# Mutational analysis of a minibinder against a WYL domain-containing protein

The target was a WYL domain-containing protein from Alphaproteobacteria.

Target sequence: MPSVTFEAFRQAIVSKKQIVCTYHGLIREVCPHTLGYNQAGGEQALVFQFAGQSSKGLPPGGEWRCLDLSQVNSVSARDGQWHTAPNHSLPQTCVARVTAEVSH

Starting binder sequence: SLNFTEEEWEEGKRILYKFLREEGQKFDSKEELKAELYRLESGKAKVLKQIFKEKGFIFPKND

Here is the predicted structure of the unmutated complex.
Amino acid sequence: MPSVTFEAFRQAIVSKKQIVCTYHGLIREVCPHTLGYNQAGGEQALVFQFAGQSSKGLPPGGEWRCLDLSQVNSVSARDGQWHTAPNHSLPQTCVARVTAEVSH
Amino acid sequence: SLNFTEEEWEEGKRILYKFLREEGQKFDSKEELKAELYRLESGKAKVLKQIFKEKGFIFPKND
Repeated sequence: MPSVTFEAFRQAIVSKKQIVCTYHGLIREVCPHTLGYNQAGGEQALVFQFAGQSSKGLPPGGEWRCLDLSQVNSVSARDGQWHTAPNHSLPQTCVARVTAEVSH
Repeated sequence: SLNFTEEEWEEGKRILYKFLREEGQKFDSKEELKAELYRLESGKAKVLKQIFKEKGFIFPKND
């Protein structure tokens, strides 16, 4: 059974909503793009972080993150501007078995 | 432009995309990922280098 977090991310992807969550103790504001599992079967999401905190800093305009969903807490979805990068259609190393992808 | 056939391009892309998806999480950097792929697929390194140059890929940092 997928986790509650996994299902929240799936619903945000289907509805193209922003997610605010805590990851590695830091508050993140993200647009989830790809959801699924890594090769070991762990729940993963490729997200575009456009605001919030980052341990190494967040570049202007945002940055791609690979989230281990087992370490994501305090998830809430909200309406807002969609944030992405020009390279959003390229292959990626975060999610090995894709369950859902956002529509562009 | 390089002289690769359509078949060489498509095979190179299949190899690259499969590797990124299945093995990409094991690497700390793009440079290490590329080096290992070129080692494993040494006979196709030229086309793989050109694909990386033209296409790029998303390698998100774990923060």

All structures and changes in binding were computed from modelled interfaces, and none was measured.

## 1. Y17K and F57G

Binder Y17, in helix 1, lay against target P91, and binder F57, in the C-terminal loop, against target P91 and T93. The Y17K/F57G variant was predicted to perform far worse than the starting design, which remained the incumbent. It could not be placed reliably on the target. Removing both aromatic rings probably deprived target P91 of nonpolar cover.

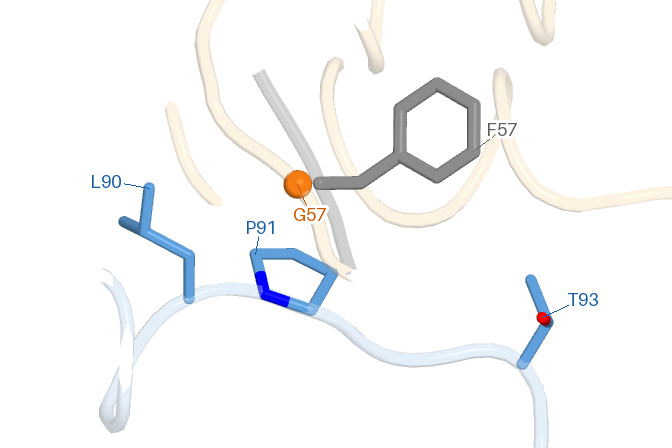
Binder F57G with target L90, P91 and T93; the old side chain is gray, the new one orange and target residues blue. Here and below, any dashes link polar atoms that lie close in one sampled model; the description keeps to bonds found in a majority of the models.

## 2. L20Y and K61H

Binder L20, in helix 1, contacted target P91 and T93, while loop residue K61 grazed target E63 through C66. Following L20Y/K61H, the modelled complex was far less stable than the incumbent's. Its geometry was uncertain; tyrosine may have been too bulky, but neither mutation was tested alone.

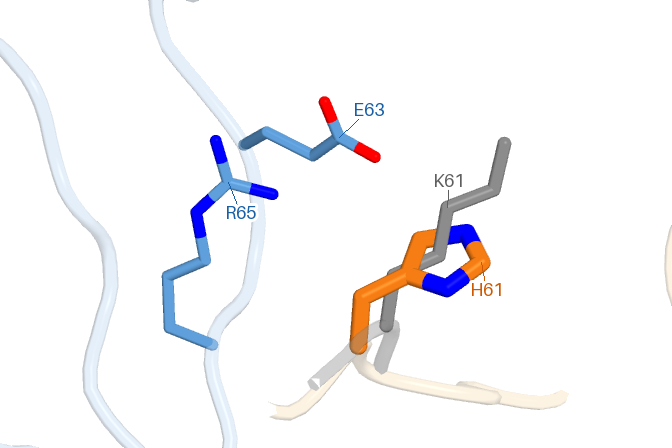
Binder K61H with target E63 and R65.

## 3. L20A, K55I and P60A

Binder L20 rested on target P91 and T93, K55 in helix 3 had no persistent target contact, and loop residue P60 met target L46, W64, R65 and C66. The predicted outcome of L20A/K55I/P60A was an improvement, and this design became the incumbent.

A20 only brushed target Q92 and T93, as I55 did target L90. A60 lost target L46 but kept the other partners and formed a backbone hydrogen bond to target T93. Binder Q25 gained a hydrogen bond to the backbone of target T93, and the backbones of binder K61 and target C66 paired, although binder D63 loosened from target S54 and S55. Unlike proline, alanine has a backbone NH to donate, and the smaller side chains may have let the chains settle together. No single mutation could be credited.

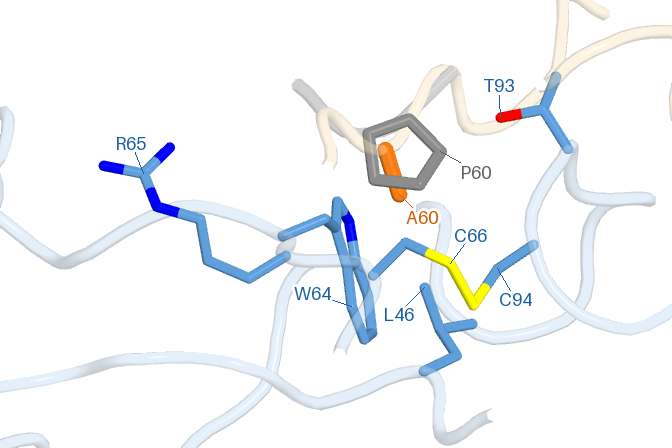
Binder P60A with target L46, W64, R65, C66 and T93.

## 4. G24Y, F59E and D63W

Binder G24, in helix 1, grazed target T93; in the loop, F59 lay against that threonine and D63 formed a salt bridge with target R65. The computed binding call for G24Y/F59E/D63W was a large loss. No dependable arrangement emerged. Replacing a nonpolar contact with a charge and removing the salt bridge were both plausible causes.

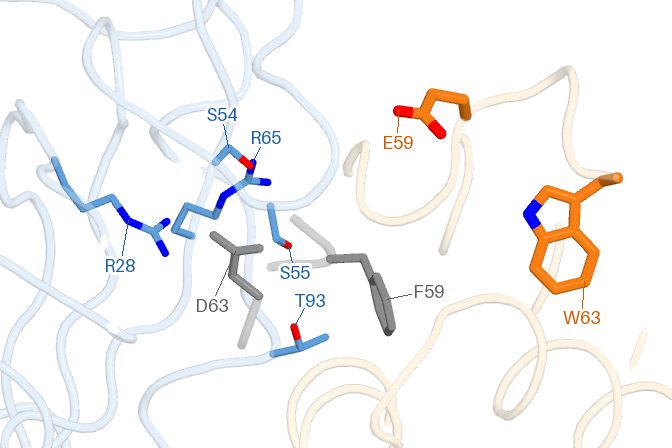
Binder D63W and F59E, overlaid on the incumbent's pose, with target R28, S54, S55, R65 and T93.

## 5. G24K and K61D

Binder G24 lightly touched target T93, and K61 shared a backbone hydrogen bond with target C66. Against the target, the G24K/K61D variant was predicted to perform far worse than the incumbent. Its placement was unresolved. Lysine may have lacked room at position 24, or aspartate may have been repelled by target E63.

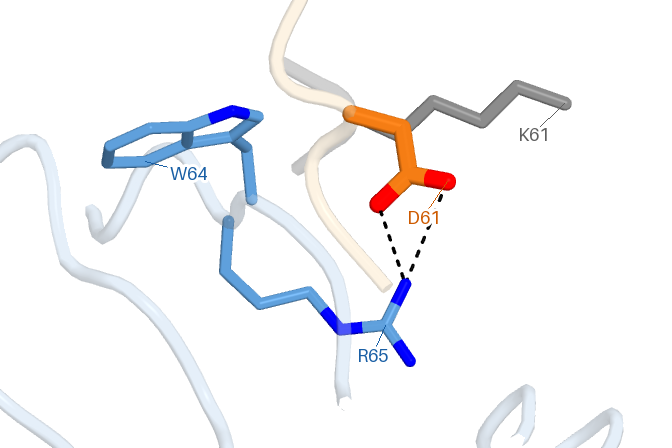
Binder K61D with target W64 and R65.

## 6. A20H and N62M

Binder A20 skimmed target Q92 and T93, and loop residue N62 hydrogen-bonded to target Y23. Following A20H/N62M, the modelled complex was far less stable.

H20 hydrogen-bonded to target T93, M62 met target C66 and bonded to target Y23 through its backbone, and K61 gained a salt bridge with target E63. However, binder R21 and E22 lost target A96 and Q39, respectively, suggesting that helix 1 had shifted at a cost the new contacts did not repay.

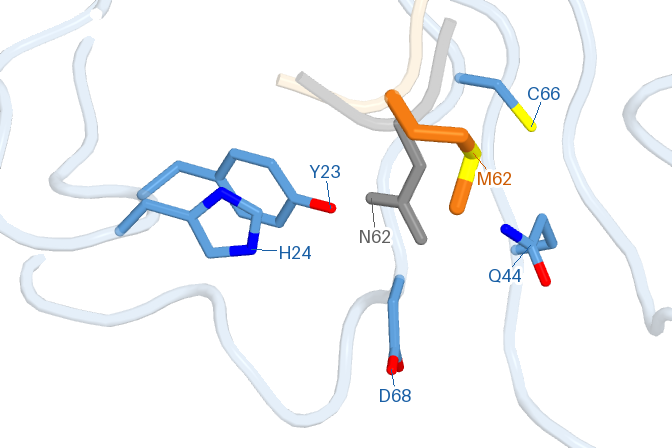
Binder N62M with target Y23, H24, Q44, C66 and D68.

## 7. A20H and I58L

A20H, beside target Q92 and T93, was next combined with I58L. Binder loop residue I58 nestled among target L46, W64, N87, H88 and Q92, with backbone hydrogen bonds to target P91 and T93. The predicted outcome for engagement of the target was a large loss.

H20 contacted target T93, while L58 lost target N87 and the bonding to T93. Binder D28 gained a salt bridge with target K56, but R21 and E22 again let go of target A96 and Q39. This recurrence suggested that histidine at position 20 displaced the helix.

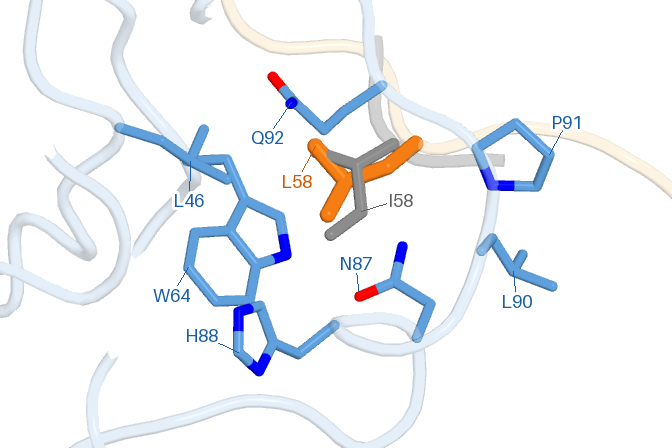
Binder I58L with target L46, W64, N87, H88, P91 and Q92.

## 8. L16I and Y17E

In binder helix 1, L16 made no lasting target contact and Y17 lay against target P91. The computed binding call for L16I/Y17E was a gain, and both mutations were carried forward.

I16 stayed clear of the target and E17 still met target P91, so that contact did not require a ring. Binder R21 lost its hydrogen bond to the backbone of target A96. The contacts did not explain the gain.

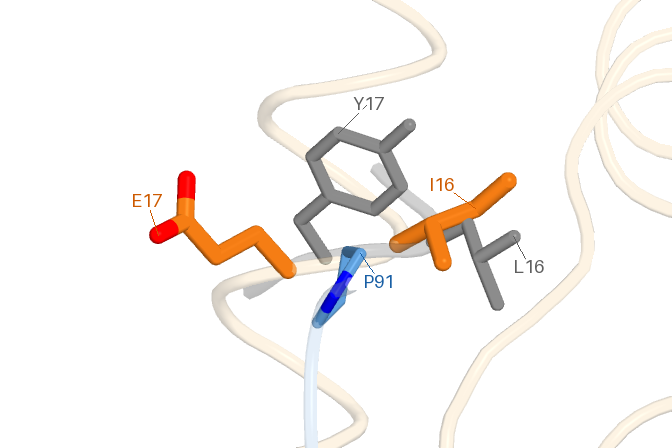
Binder Y17E and L16I with target P91.

## 9. A60K, K61R and D63P

Binder A60 contacted target W64, R65 and C66 and had a backbone hydrogen bond to target T93. The K61 backbone paired with target C66, while D63 bonded to target R28 through its backbone and formed a salt bridge with target R65. The A60K/K61R/D63P variant was predicted to perform far worse than the incumbent. It had no well-defined binding mode. Adding a positive charge and removing a negative one probably suited this arginine-bearing surface poorly.

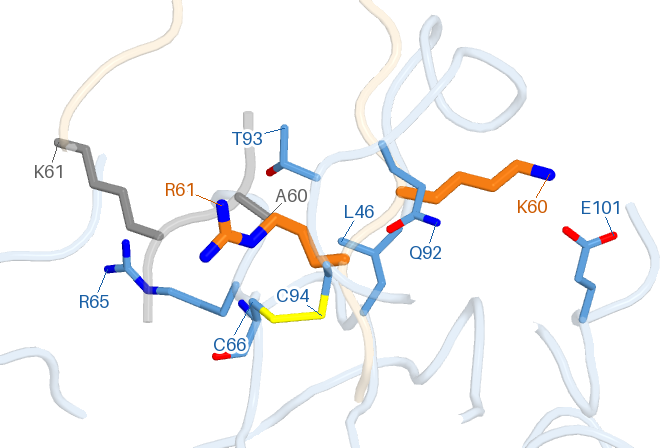
Binder A60K and K61R, overlaid on the incumbent's pose, with target L46, R65, C66 and T93.

## 10. Q25H and K61I

Binder Q25, in helix 1, touched target C66 and T93 and hydrogen-bonded to the latter's backbone; K61 paired with the backbone of target C66. Following Q25H/K61I, the modelled complex was far less stable. New contacts could not be assigned with confidence. Histidine may have lacked the reach of glutamine's flexible amide, or β-branched isoleucine may have altered the loop.

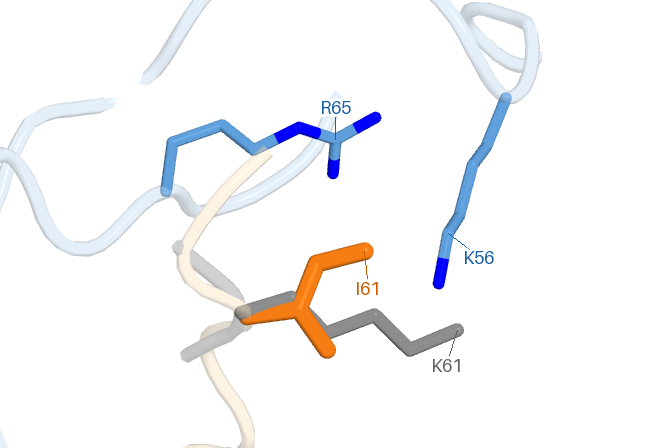
Binder K61I with target K56 and R65.

## 11. R21M and F57W

Binder R21, in helix 1, lay against target V95 and shared a backbone hydrogen bond with target Q92; F57 covered target P91 and T93. The predicted outcome of R21M/F57W was a large loss of engagement.

M21 touched only target A96. W57 kept target P91 and gained a backbone hydrogen bond to target N87, but lost T93. The larger ring may have fitted poorly, although the removal of arginine could equally have been responsible.

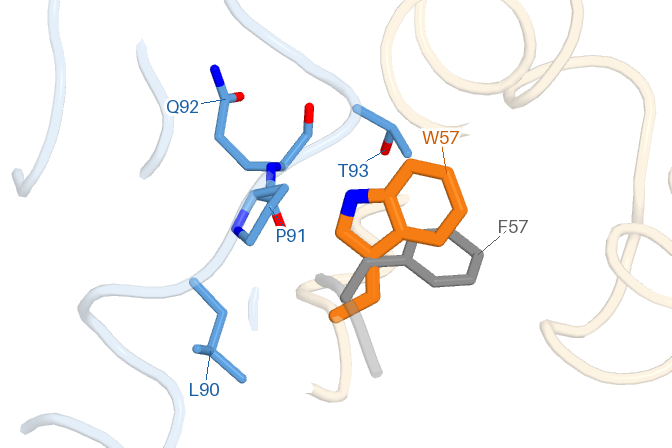
Binder F57W with target L90, P91, Q92 and T93.

## 12. R21I, E22W and G24S

Along binder helix 1, R21 engaged target Q92 and V95, E22 met target Q39, and G24 brushed target T93. The computed binding call for R21I/E22W/G24S was a large loss. The binder found no reliable position, perhaps because hydrophobic side chains replaced flexible, charged ones beside a partly polar surface.

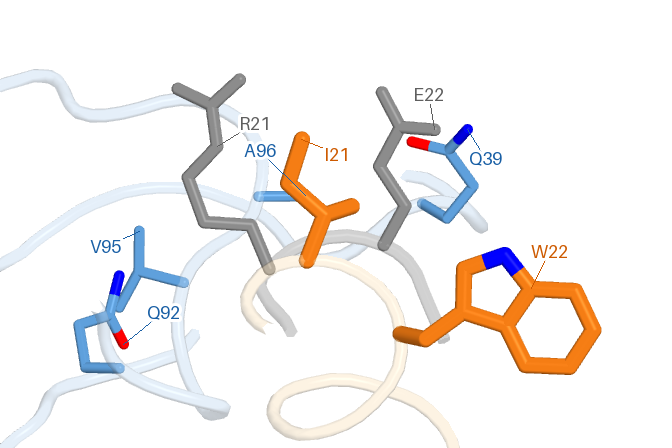
Binder R21I and E22W, overlaid on the incumbent's pose, with target Q39, Q92, V95 and A96.

## 13. S42P and G43D

Binder S42 and G43, in helix 3, had no sustained contact with the target. The S42P/G43D variant was predicted to perform better than the incumbent and replaced it.

Neither new residue engaged the target. Elsewhere, binder R21 regained its hydrogen bond to the backbone of target A96, I58 gained backbone bonding to target T93, and D63 settled against target R65. The benefit was probably indirect: proline restricts backbone motion, and replacing glycine does too, which may have steadied the fold.

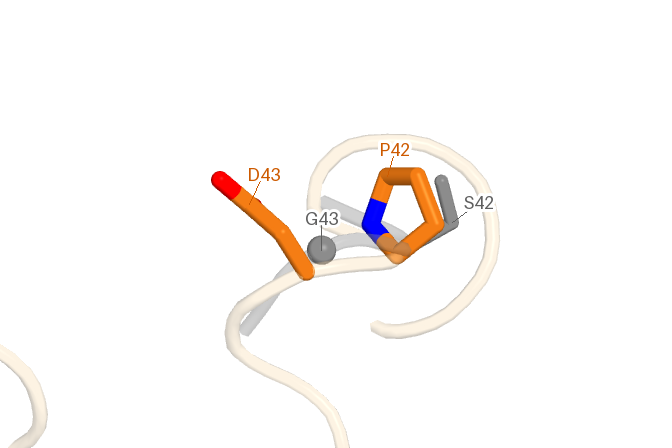
Binder S42P and G43D, with no target residue near enough to be drawn.

## 14. E17H, E22F and A60E

Binder E17 touched target P91, E22 touched target Q39, and A60 sat against target W64, R65 and C66. Following E17H/E22F/A60E, the modelled complex was far less stable than the new incumbent's.

H17 additionally reached target L90 and F22 target A96, while E60 kept alanine's contacts but brought its negative charge close to target E63. Binder R21 lost its bond to target Q92, Q25 lost target C66, and I58 lost target N87. Repulsion or crowding at position 60 may have contributed.

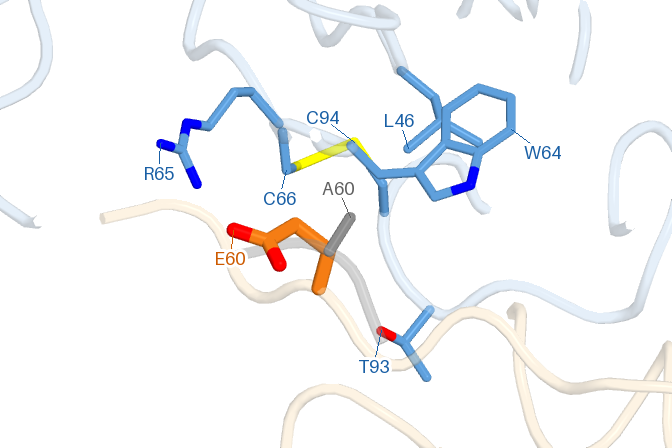
Binder A60E with target L46, W64, R65, C66 and T93.

## 15. R21N, G56A and D63W

Binder R21 engaged target Q92, V95 and A96, loop residue G56 skimmed target L90 and P91, and D63 met target R28 and R65. The predicted outcome of R21N/G56A/D63W was a large loss. As with the earlier D63W design, no trustworthy geometry emerged. Tryptophan could not complement the arginines' charge, though the shorter N21 or a stiffer loop might also have mattered.

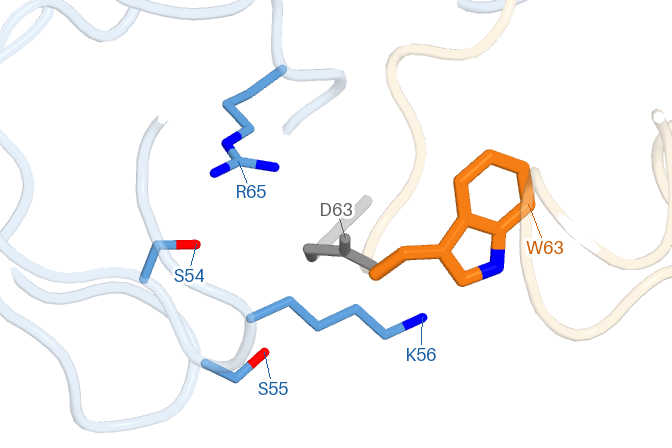
Binder D63W with target S54, S55, K56 and R65.

## 16. I58L and N62D

Binder I58 occupied the site lined by target L46, W64, N87, H88 and Q92, while N62 now only grazed target Y23, H24 and C66. The computed binding call for I58L/N62D was a large loss.

L58 retained the backbone hydrogen bonds but lost target L46 and N87, and D62 hydrogen-bonded to target Y23. Binder I55 lost target L90, and A60 lost target R65 and C66. Both leucine-containing variants at position 58 lacked the N87 contact, suggesting that isoleucine's branching fitted better, although I58L was never tested alone.

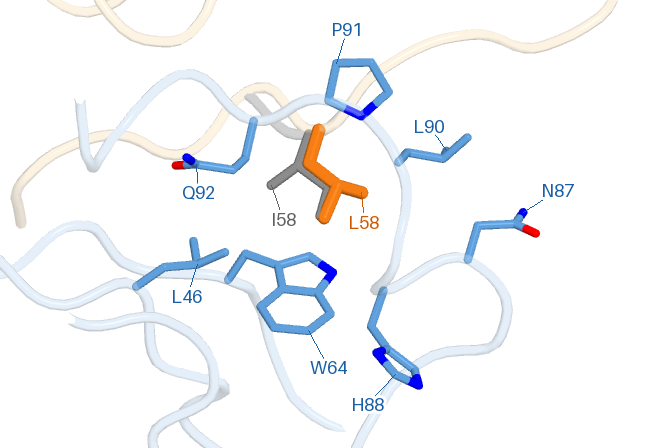
Binder I58L with target L46, W64, N87, H88, L90 and Q92.

## 17. F57L, F59L and K61E

Binder F57 covered target P91 and T93, F59 also met T93, and K61 paired with the backbone of target C66. Against the target, the F57L/F59L/K61E variant was predicted to perform far worse than the incumbent.

The new residues kept those partners, but binder R21 lost its bond to target Q92, and Q25 lost target C66 and its bond to target T93. The aromatic rings may have helped to position helix 1, or E61 may have been disfavored near target E63.

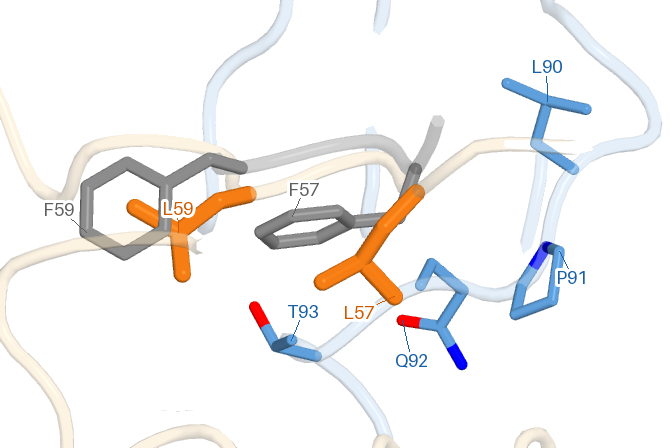
Binder F57L and F59L with target L90, P91, Q92 and T93.

## 18. E17R, A20G and A60L

Binder E17 contacted target P91, A20 brushed target P91 through T93, and A60 lay against target W64, R65 and C66. Following E17R/A20G/A60L, the modelled complex was far less stable. Its arrangement was indeterminate. Glycine may have weakened helix 1 and leucine crowded the loop, but neither effect could be separated from the charge reversal.

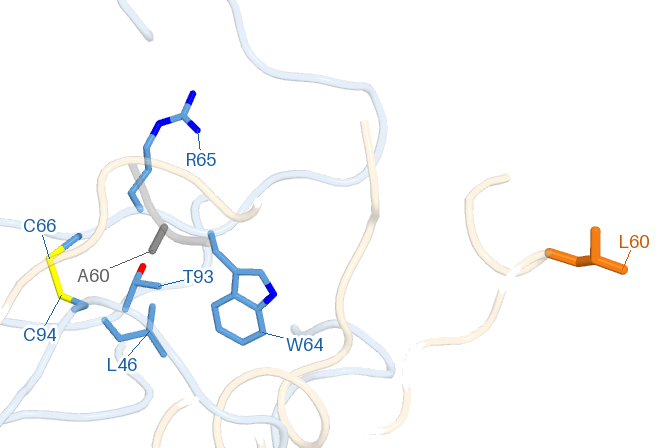
Binder A60L, overlaid on the incumbent's pose, with target L46, W64, R65, C66 and T93.

## 19. E22Q, Q25Y and I55F

Binder E22 met target Q39, Q25 touched target C66 and bonded to the backbone of target T93, and I55 rested on target L90. The predicted outcome of E22Q/Q25Y/I55F was a large loss of engagement. No reliable interface was obtained; the aromatic replacements may have been too large for these sites.

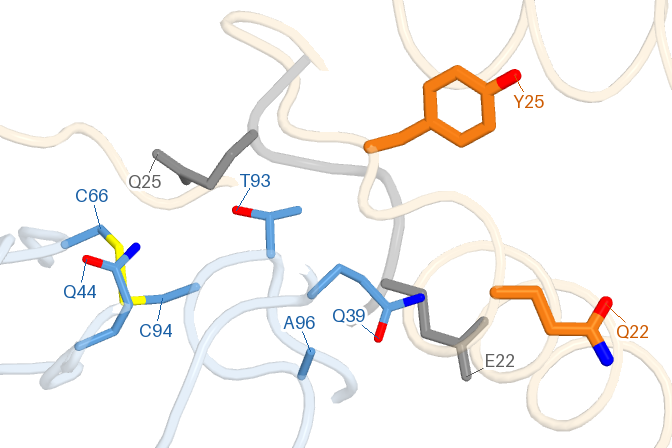
Binder Q25Y and E22Q, overlaid on the incumbent's pose, with target Q39, Q44, C66, T93 and A96.

## Final design and target preferences

Design 13 was the best overall and was predicted to bind far better than the start. It carried L16I, Y17E, L20A, S42P, G43D, K55I and P60A.

Final binder sequence: SLNFTEEEWEEGKRIIEKFAREEGQKFDSKEELKAELYRLEPDKAKVLKQIFKEIGFIFAKND

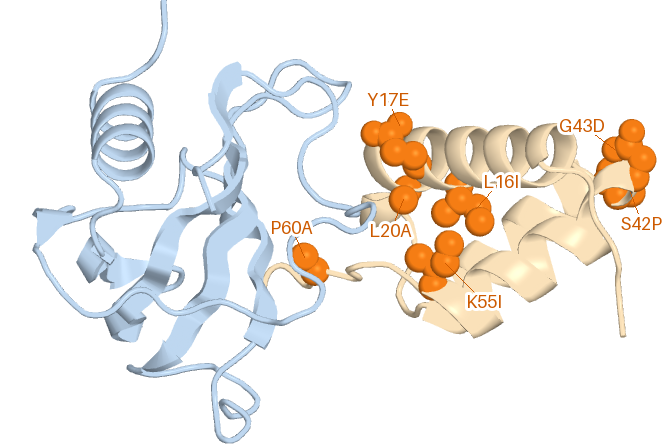
The final complex, with the target pale blue, the binder pale orange and side chains that differ from the start as orange spheres.

The predictions favored a binder whose C-terminal loop and helix 1 together held target L90 through A96 and the strand W64 through C66. Because mutations always came in groups, preferences at individual positions remained inferences.

In the binder loop, they favored isoleucine at 58 against target L46, W64, N87, H88 and Q92, phenylalanines at 57 and 59, and a small alanine at 60. The backbone at 58, 60 and 61 supplied hydrogen bonds to target P91, T93 and C66. Lysine at 61 and an acidic residue at 63, near target R28 and R65, were retained in every improved design.

In helix 1, the predictions favored alanine at 20, glycine at 24, and long polar side chains at 17, 21, 22 and 25 (glutamate, arginine, glutamate and glutamine). In helix 3, they favored isoleucine at 55 against target L90, with proline and aspartate at 42 and 43, away from the interface.

Disfavored designs placed rings at binder positions 20, 22 or 25, put large or charged side chains at 60, reshaped the hydrophobic residues at 57 to 59, or removed R21 or D63. New local contacts did not rescue predicted binding when helix 1 or the loop lost much of its existing hold.